Fitting a nanobody to the helical face of a Klebsiella AP2 domain protein

A helical surface that mixes oily and charged side chains poses an awkward chemical problem. A binder has to cover leucine, isoleucine and alanine without cutting nearby lysine, arginine and glutamate off from water or a polar partner. Here that surface belongs to an AP2 domain-containing protein from Klebsiella, and the binder is a 116-residue nanobody.

The target, possibly one domain of the full protein: MSNVGMQKNNSSGFIGVFWASREAKWMAVVAHNKKNIRLGMFDCPIQAALAYNAGALKYHGSYAQKKVEINIKAIELARAE

The starting nanobody: QVQLQESGGGLVQAGGSLRLSCVASGRTISSDFTVWFRQAPGKERKFVAAIYIGETYYAESVKGRFTISRDNAKNTVHLQMNSLKPEDTAVYYCHSIDAYTGAGYWGKGTQVTVSS

The two are predicted to dock like this:
Amino acid sequence: MSNVGMQKNNSSGFIGVFWASREAKWMAVVAHNKKNIRLGMFDCPIQAALAYNAGALKYHGSYAQKKVEINIKAIELARAE
Amino acid sequence: QVQLQESGGGLVQAGGSLRLSCVASGRTISSDFTVWFRQAPGKERKFVAAIYIGETYYAESVKGRFTISRDNAKNTVHLQMNSLKPEDTAVYYCHSIDAYTGAGYWGKGTQVTVSS
Repeated sequence: MSNVGMQKNNSSGFIGVFWASREAKWMAVVAHNKKNIRLGMFDCPIQAALAYNAGALKYHGSYAQKKVEINIKAIELARAE
Repeated sequence: QVQLQESGGGLVQAGGSLRLSCVASGRTISSDFTVWFRQAPGKERKFVAAIYIGETYYAESVKGRFTISRDNAKNTVHLQMNSLKPEDTAVYYCHSIDAYTGAGYWGKGTQVTVSS
């Protein structure tokens, strides 16, 4: 249950980053105490991924380490292309 | 051109201390998401510590022993490493990510070797 942010339909390639079609922006979301906390909306999914990483470290501390590392690797791969 | 340069690595006995520095040139990194990673031979690169704005974050294995800090006047991020263990032996890399553009910059790494 702790990995809800990795569930179905995450097409961004980044944990906690979702397309908000109404706003035409990328939204960063972290789950905390069974609620979704909106961390912001961004024109670039990489900015949303960084916002997720900061929020995940803020709310989950050491439990966020793996997800943060996954997103950092994904950002590195996206920038290399 | 943006460059990150790590320094402060070396050989130290277990229980000792080292202070790593990551000095940036070509842009200001004071608002970046800046991360120290380390990579031991034959292993994957692992997160050590991060600093973003006024907040700091640590891997559980280094919490209480390592301190990340920022010196904006020198455009530098530091990693103070105390109570070093042989398990801390690795190449340490600085990675700084522009919070506005997502552009990321890597240093070339600095070797830390902790002997028993």

Residues are numbered sequentially along each chain, without an antibody scheme. Every structure and binding outcome here is predicted, and none is measured.

At the start, the nanobody's three CDR loops meet the target between Q47 and L57, while its framework reaches target S62, Q65, E69, I72 and E76. Each variant makes one substitution in the current lead, the best design so far, which is initially the starting nanobody.

Variant 1. Y57R replaces a CDR2 tyrosine that rests against the target's L57 (the shared number is a coincidence). The substitution is a predicted loss for binding. No reliable pose emerges. Arginine probably makes a poor cover for leucine, and it brings a positive charge near target K58.

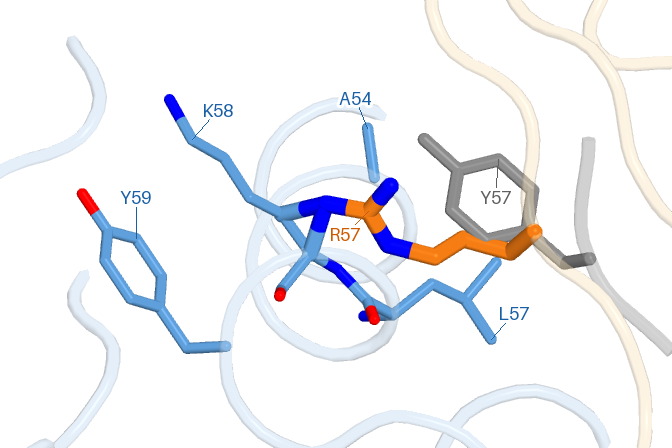
Y57R near target A54, L57, K58 and Y59, with the old side chain in gray, the new one in orange and target residues in blue. Dashes in these pictures mark polar contacts in a single prediction; only those that persist from model to model count as bonds in the text.

Variant 2. Y57W swaps the same tyrosine, on target L57, for a larger aromatic. Predicted affinity declines from the current lead. The complex is too uncertain to read contacts from, but the double ring may need more room than this spot offers.

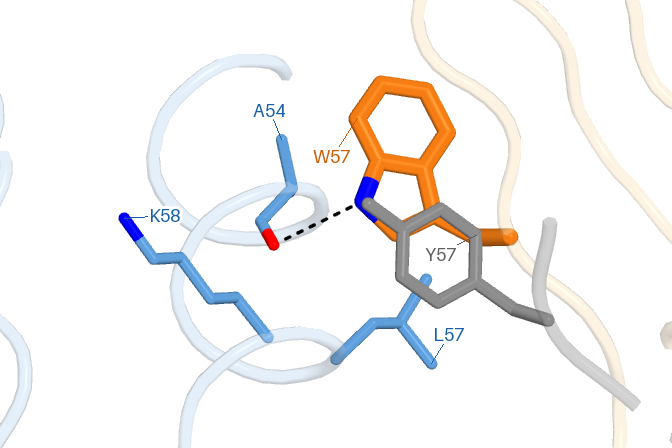
Y57W beside target A54, L57 and K58.

Variant 3. Y52I changes another CDR2 tyrosine, which lies against target A54. The computed verdict is a loss, with no dependable binding arrangement. A flat ring can spread over the shallow surface around an alanine, which a short, branched isoleucine may fail to reach.

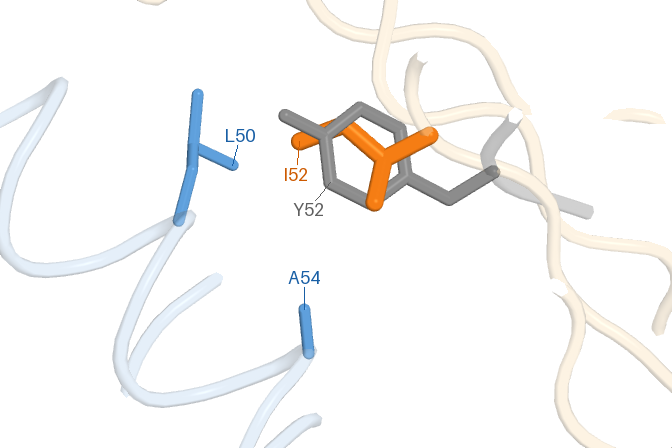
Y52I with target L50 and A54.

Variant 4. G102L adds a side chain to a CDR3 glycine that only grazes target I46, L50, I75 and R79. Binding is predicted to suffer, and the nanobody finds no convincing placement. Those mostly oily neighbors look inviting, but the loop may depend on glycine's small size or backbone freedom.

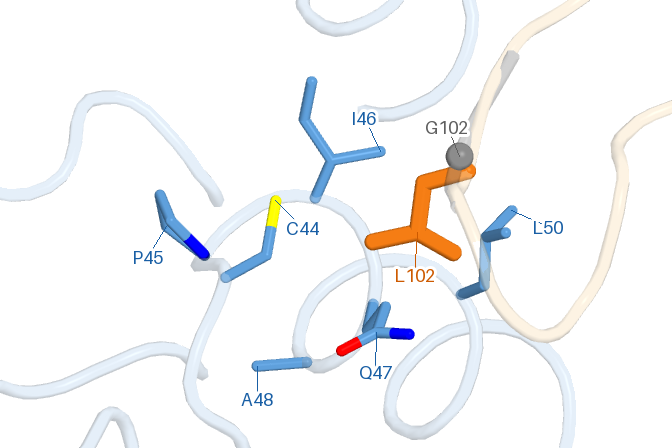
G102L, laid onto the earlier design's pose, near target I46, Q47 and L50.

Variant 5. I97D puts an acid in place of the CDR3 isoleucine that presses on target L50. Expected affinity falls below the current lead's, and the pose becomes uncertain. Stripping water from a carboxylate to set it against leucine is likely too costly.

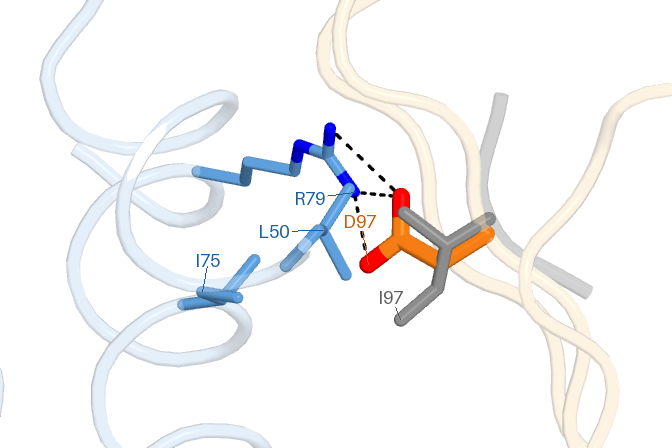
I97D among target L50, I75 and R79.

Variant 6. A59L enlarges a CDR2 alanine that just brushes target Q65. The modelled verdict is neutral, so the alanine stays. Leucine does settle against Q65. Binder F47 also gains target L57, binder Y57 gains target A54, and binder H95 hydrogen-bonds to target E76, while binder Y100 loses its backbone hydrogen bond to target Q47. Extra contacts evidently need not add up to a better design.

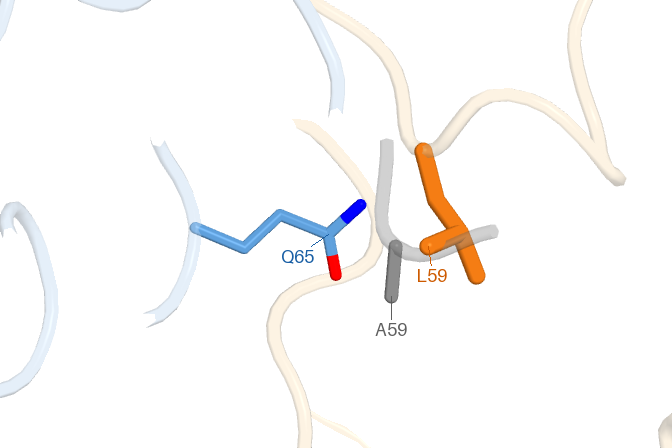
A59L next to target Q65.

Variant 7. F33I alters the CDR1 phenylalanine that spans target L50, N53 and A54. This is a predicted loss for binding, and no trustworthy pose remains. Isoleucine is hydrophobic too, which suggests that the ring's shape and reach matter.

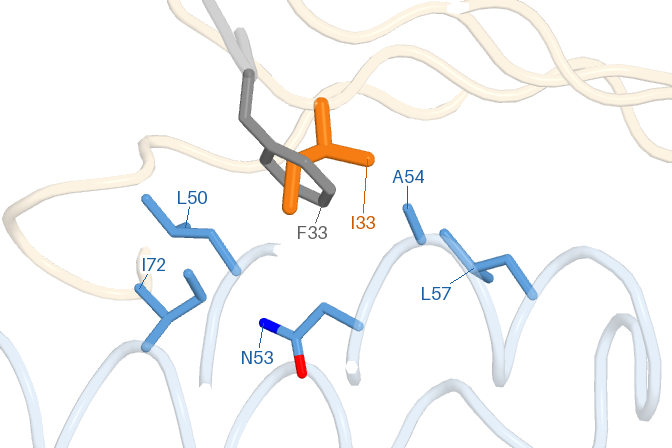
F33I facing target L50, N53, A54, L57 and I72.

Variant 8. G33 arrives through F33G, which removes that side chain from target L50, N53 and A54 altogether. Predicted affinity drops relative to the current lead. The complex is poorly defined, plausibly because glycine leaves a hollow in the middle of the interface.

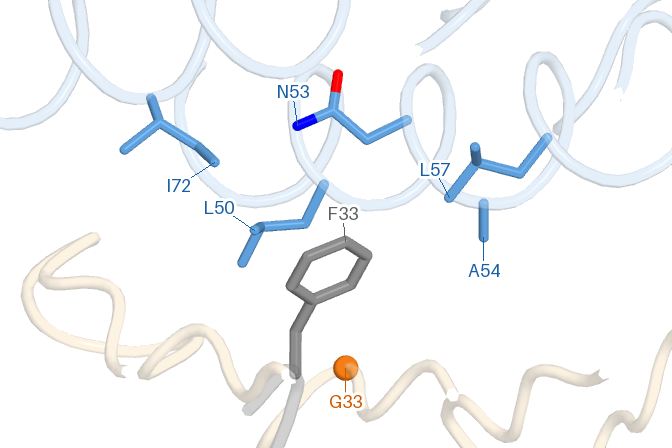
F33G with target L50, N53, A54, L57 and I72.

Variant 9. T101S takes a methyl group off a CDR3 threonine that has only glancing contact with target Q47. The computed verdict is a gain, and this variant becomes the current lead. Position 101 now makes a backbone hydrogen bond with target R79, binder Y57 adds target A54, and binder I97 adds target I75. Losing the branch may let the loop settle differently against the helix.

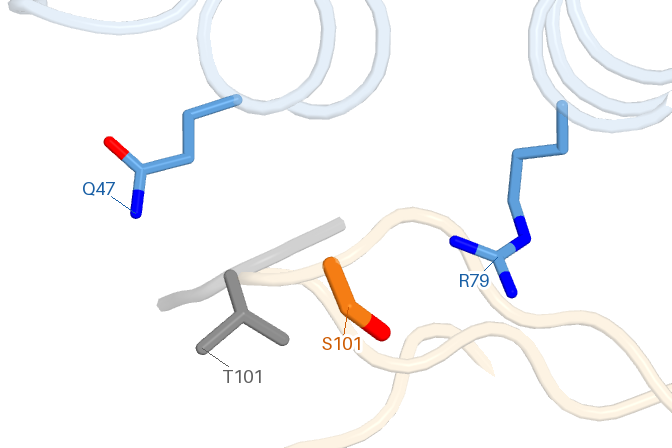
T101S with target Q47 and R79.

Variant 10. F33V shortens the CDR1 phenylalanine, which in this lead sits on target L50 and N53. It is a large predicted loss for binding, with no credible pose. Like isoleucine, valine probably cannot fill the space the ring occupies.

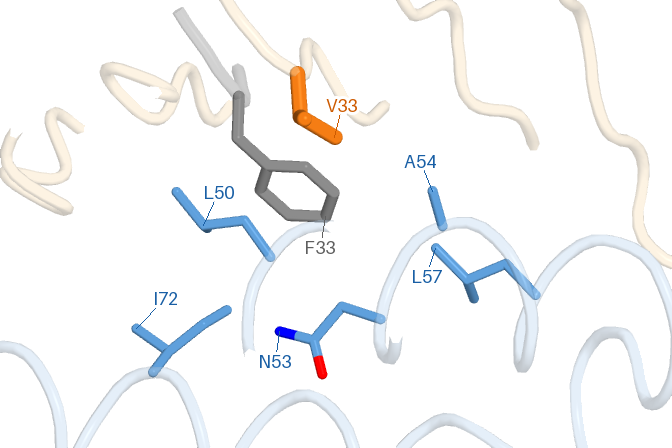
F33V opposite target L50, N53, A54, L57 and I72.

Variant 11. H95V replaces the histidine at the base of CDR3, which in this lead hydrogen-bonds to target E76. Modelled affinity declines from the current lead. The nanobody shifts, and valine keeps no consistent contact with the target. It offers neither histidine's reach nor its polar atoms, and either could explain the change.

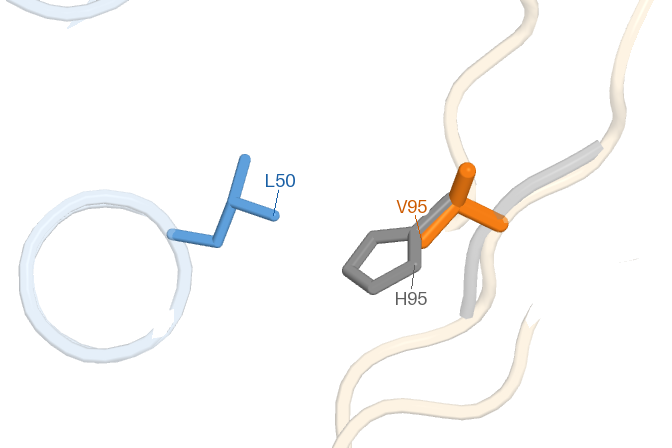
H95V near target L50, with the old binder laid onto the new pose.

Variant 12. F33Y adds a hydroxyl to the ring lying on target L50 and N53. The predicted verdict is a heavy loss, and the binding arrangement becomes unreliable. An aromatic ring alone seems insufficient: the hydroxyl may be crowded, or buried without a partner.

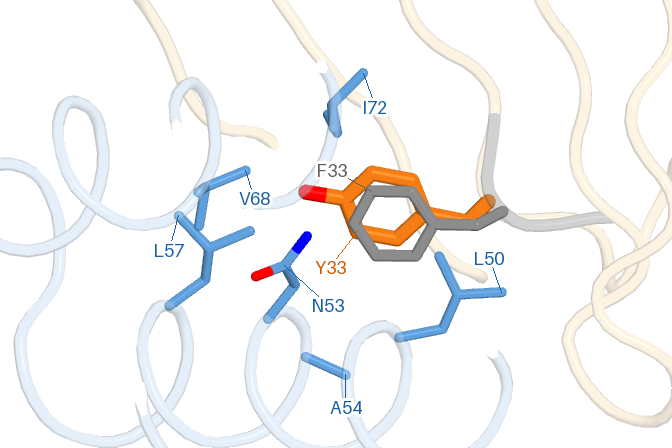
F33Y among target L50, N53, A54, L57, V68 and I72.

Variant 13. G102S gives a small polar side chain to the glycine now skimming target I46, I75 and R79. Binding is predicted to weaken sharply, with no well-defined complex. Since both leucine and serine fare poorly, the likely requirement is glycine itself, for a close approach or an unusual backbone bend.

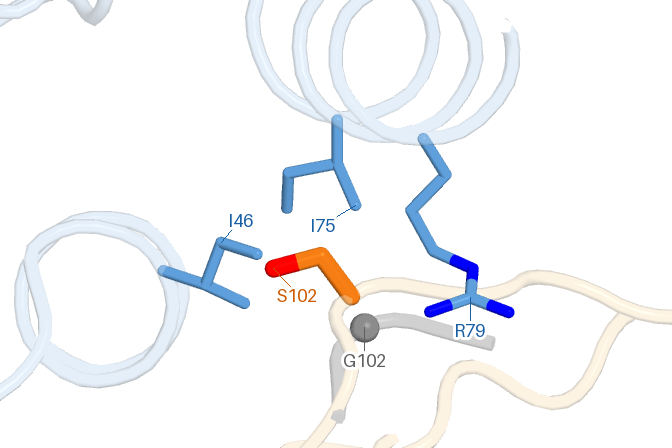
G102S, laid onto the earlier design's pose, near target I46, I75 and R79.

Variant 14. D98N neutralizes a CDR3 aspartate that has no lasting contact with the target. Expected affinity improves, and the current lead now carries T101S+D98N. The asparagine only brushes target I46 and L50. Farther away, binder R45 forms a salt bridge with target E69, and binder H95 picks up target I72 as binder F37 lets it go. Removing a charge near oily residues may help, though the local contacts do not explain these distant changes.

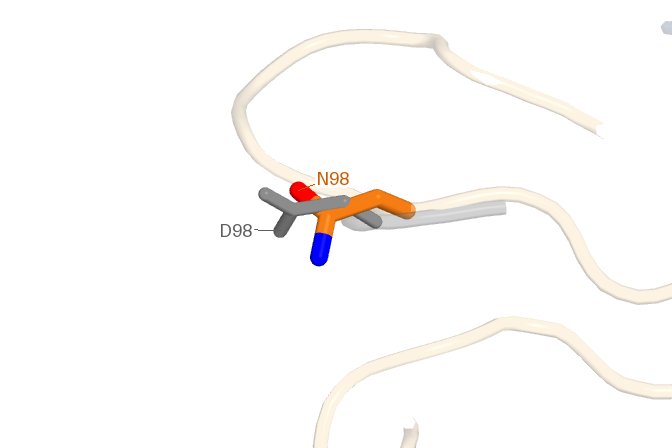
D98N, with no target residue close enough to be drawn.

Variant 15. F33Y is tried on this new lead, where the phenylalanine covers target L50, N53, A54 and L57. The computed verdict is a large loss, again without a dependable pose. The changed surroundings apparently make no more room for the hydroxyl.

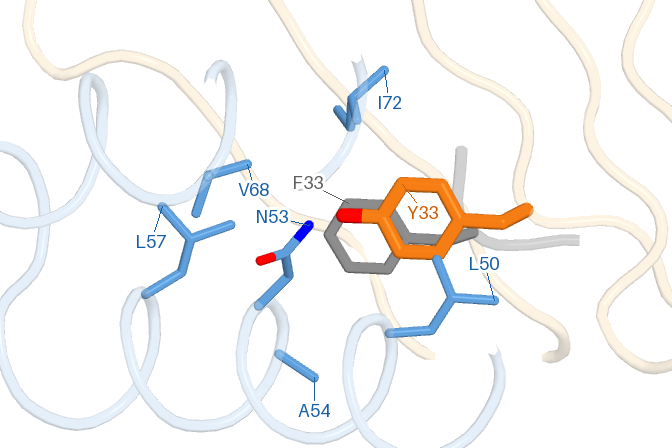
F33Y with target L50, N53, A54, L57, V68 and I72.

Variant 16. Y57S shrinks the CDR2 tyrosine, which now lies across target A54, L57 and K58. It is a predicted gain for binding and joins the current lead. Serine keeps the contact with target L57. Binder E55 forms a salt bridge with target K58, binder Y52 gains target A54, and binder F33 reaches target V68, while binder Y100 comes off target Q47. Less bulk may let these neighbors close in, which would fit the setbacks with arginine and tryptophan, though those were tried on an earlier lead.

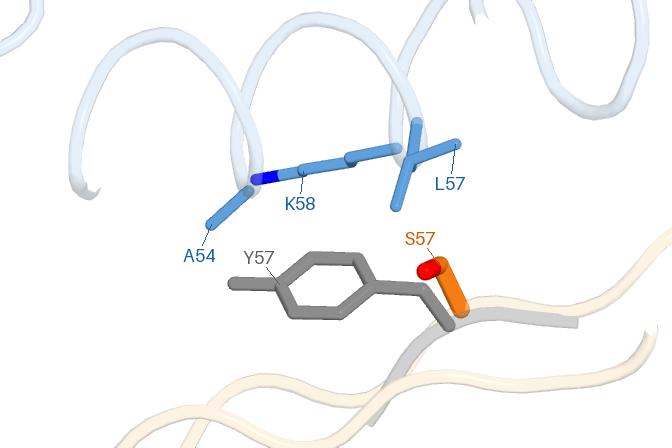
Y57S beside target A54, L57 and K58.

Variant 17. A59Q lengthens the alanine that now just grazes target S62. Predicted affinity is about level with the current lead, so the substitution is not kept. Glutamine makes the same faint contact. Together with the leucine result, this suggests a tolerant position at the rim.

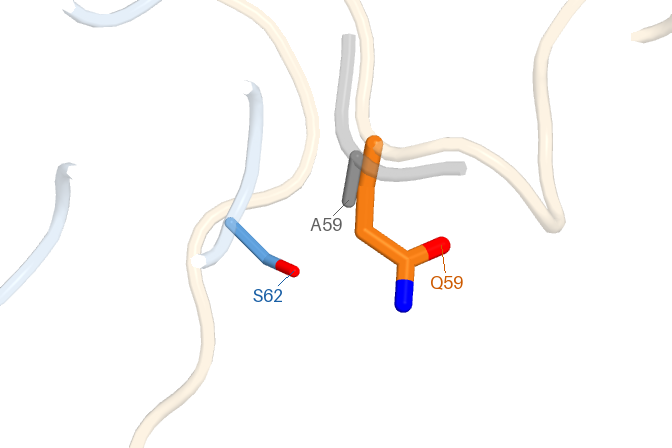
A59Q next to target S62.

Variant 18. I97T replaces the isoleucine resting on target L50 and I72 with a smaller, partly polar residue. The modelled verdict is a gain, and the variant takes over as the current lead. Threonine holds on to L50 but gives up I72, and binder A103 now leans on target R79. Unlike aspartate, threonine stays uncharged and keeps a methyl group for the leucine, and its smaller size may let CDR3 sit closer.

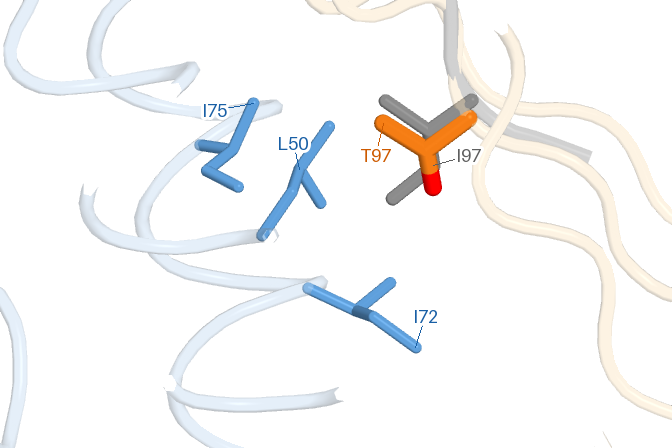
I97T with target L50, I72 and I75.

That variant is the best design overall. It carries Y57S+I97T+D98N+T101S, has a confidently modelled interface, and is predicted to bind far better than the starting nanobody.

The final nanobody: QVQLQESGGGLVQAGGSLRLSCVASGRTISSDFTVWFRQAPGKERKFVAAIYIGETSYAESVKGRFTISRDNAKNTVHLQMNSLKPEDTAVYYCHSTNAYSGAGYWGKGTQVTVSS

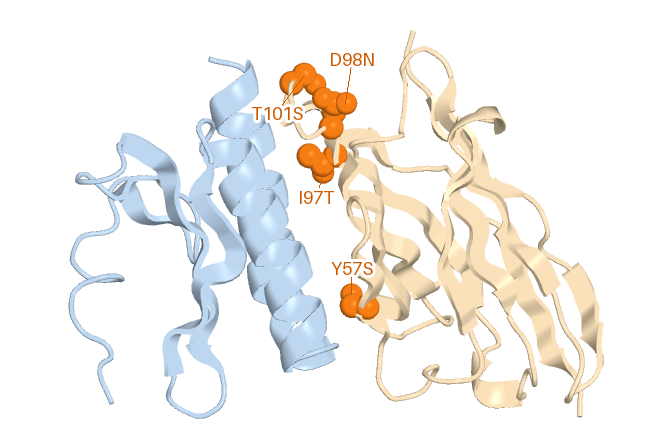
The whole final complex, with the target in pale blue, the binder in pale orange and the side chains that differ from the start as orange spheres.

What this target wants, according to the predictions, is a closely fitted hydrophobic center with polar contacts around it. They favor phenylalanine at binder position 33, covering target L50, N53, A54, L57 and V68, with binder Y52 alongside on target L50, A51 and A54. Binder H95 is worth keeping against target I72. In the framework, F47 lies on target L57, G61 and Q65, and F37 also meets Q65, although neither was varied.

Around that center, the predictions favor small or uncharged binder residues: serine at 57, threonine at 97, asparagine at 98, serine at 101 and glycine at 102. The modelled polar anchors are salt bridges from binder R45 to target E69 and binder E55 to target K58, plus backbone hydrogen bonds linking binder R45 and F47 with target Q65 and binder S101 with target R79. All of these except the F47 bond appear through substitutions that add no charge or bulk.

The predictions argue against smaller residues or tyrosine at binder position 33, isoleucine at 52, arginine or tryptophan at 57, valine at 95, an acid at 97, and even a small side chain at 102. Position 59 accepts leucine or glutamine, but neither brings a predicted benefit.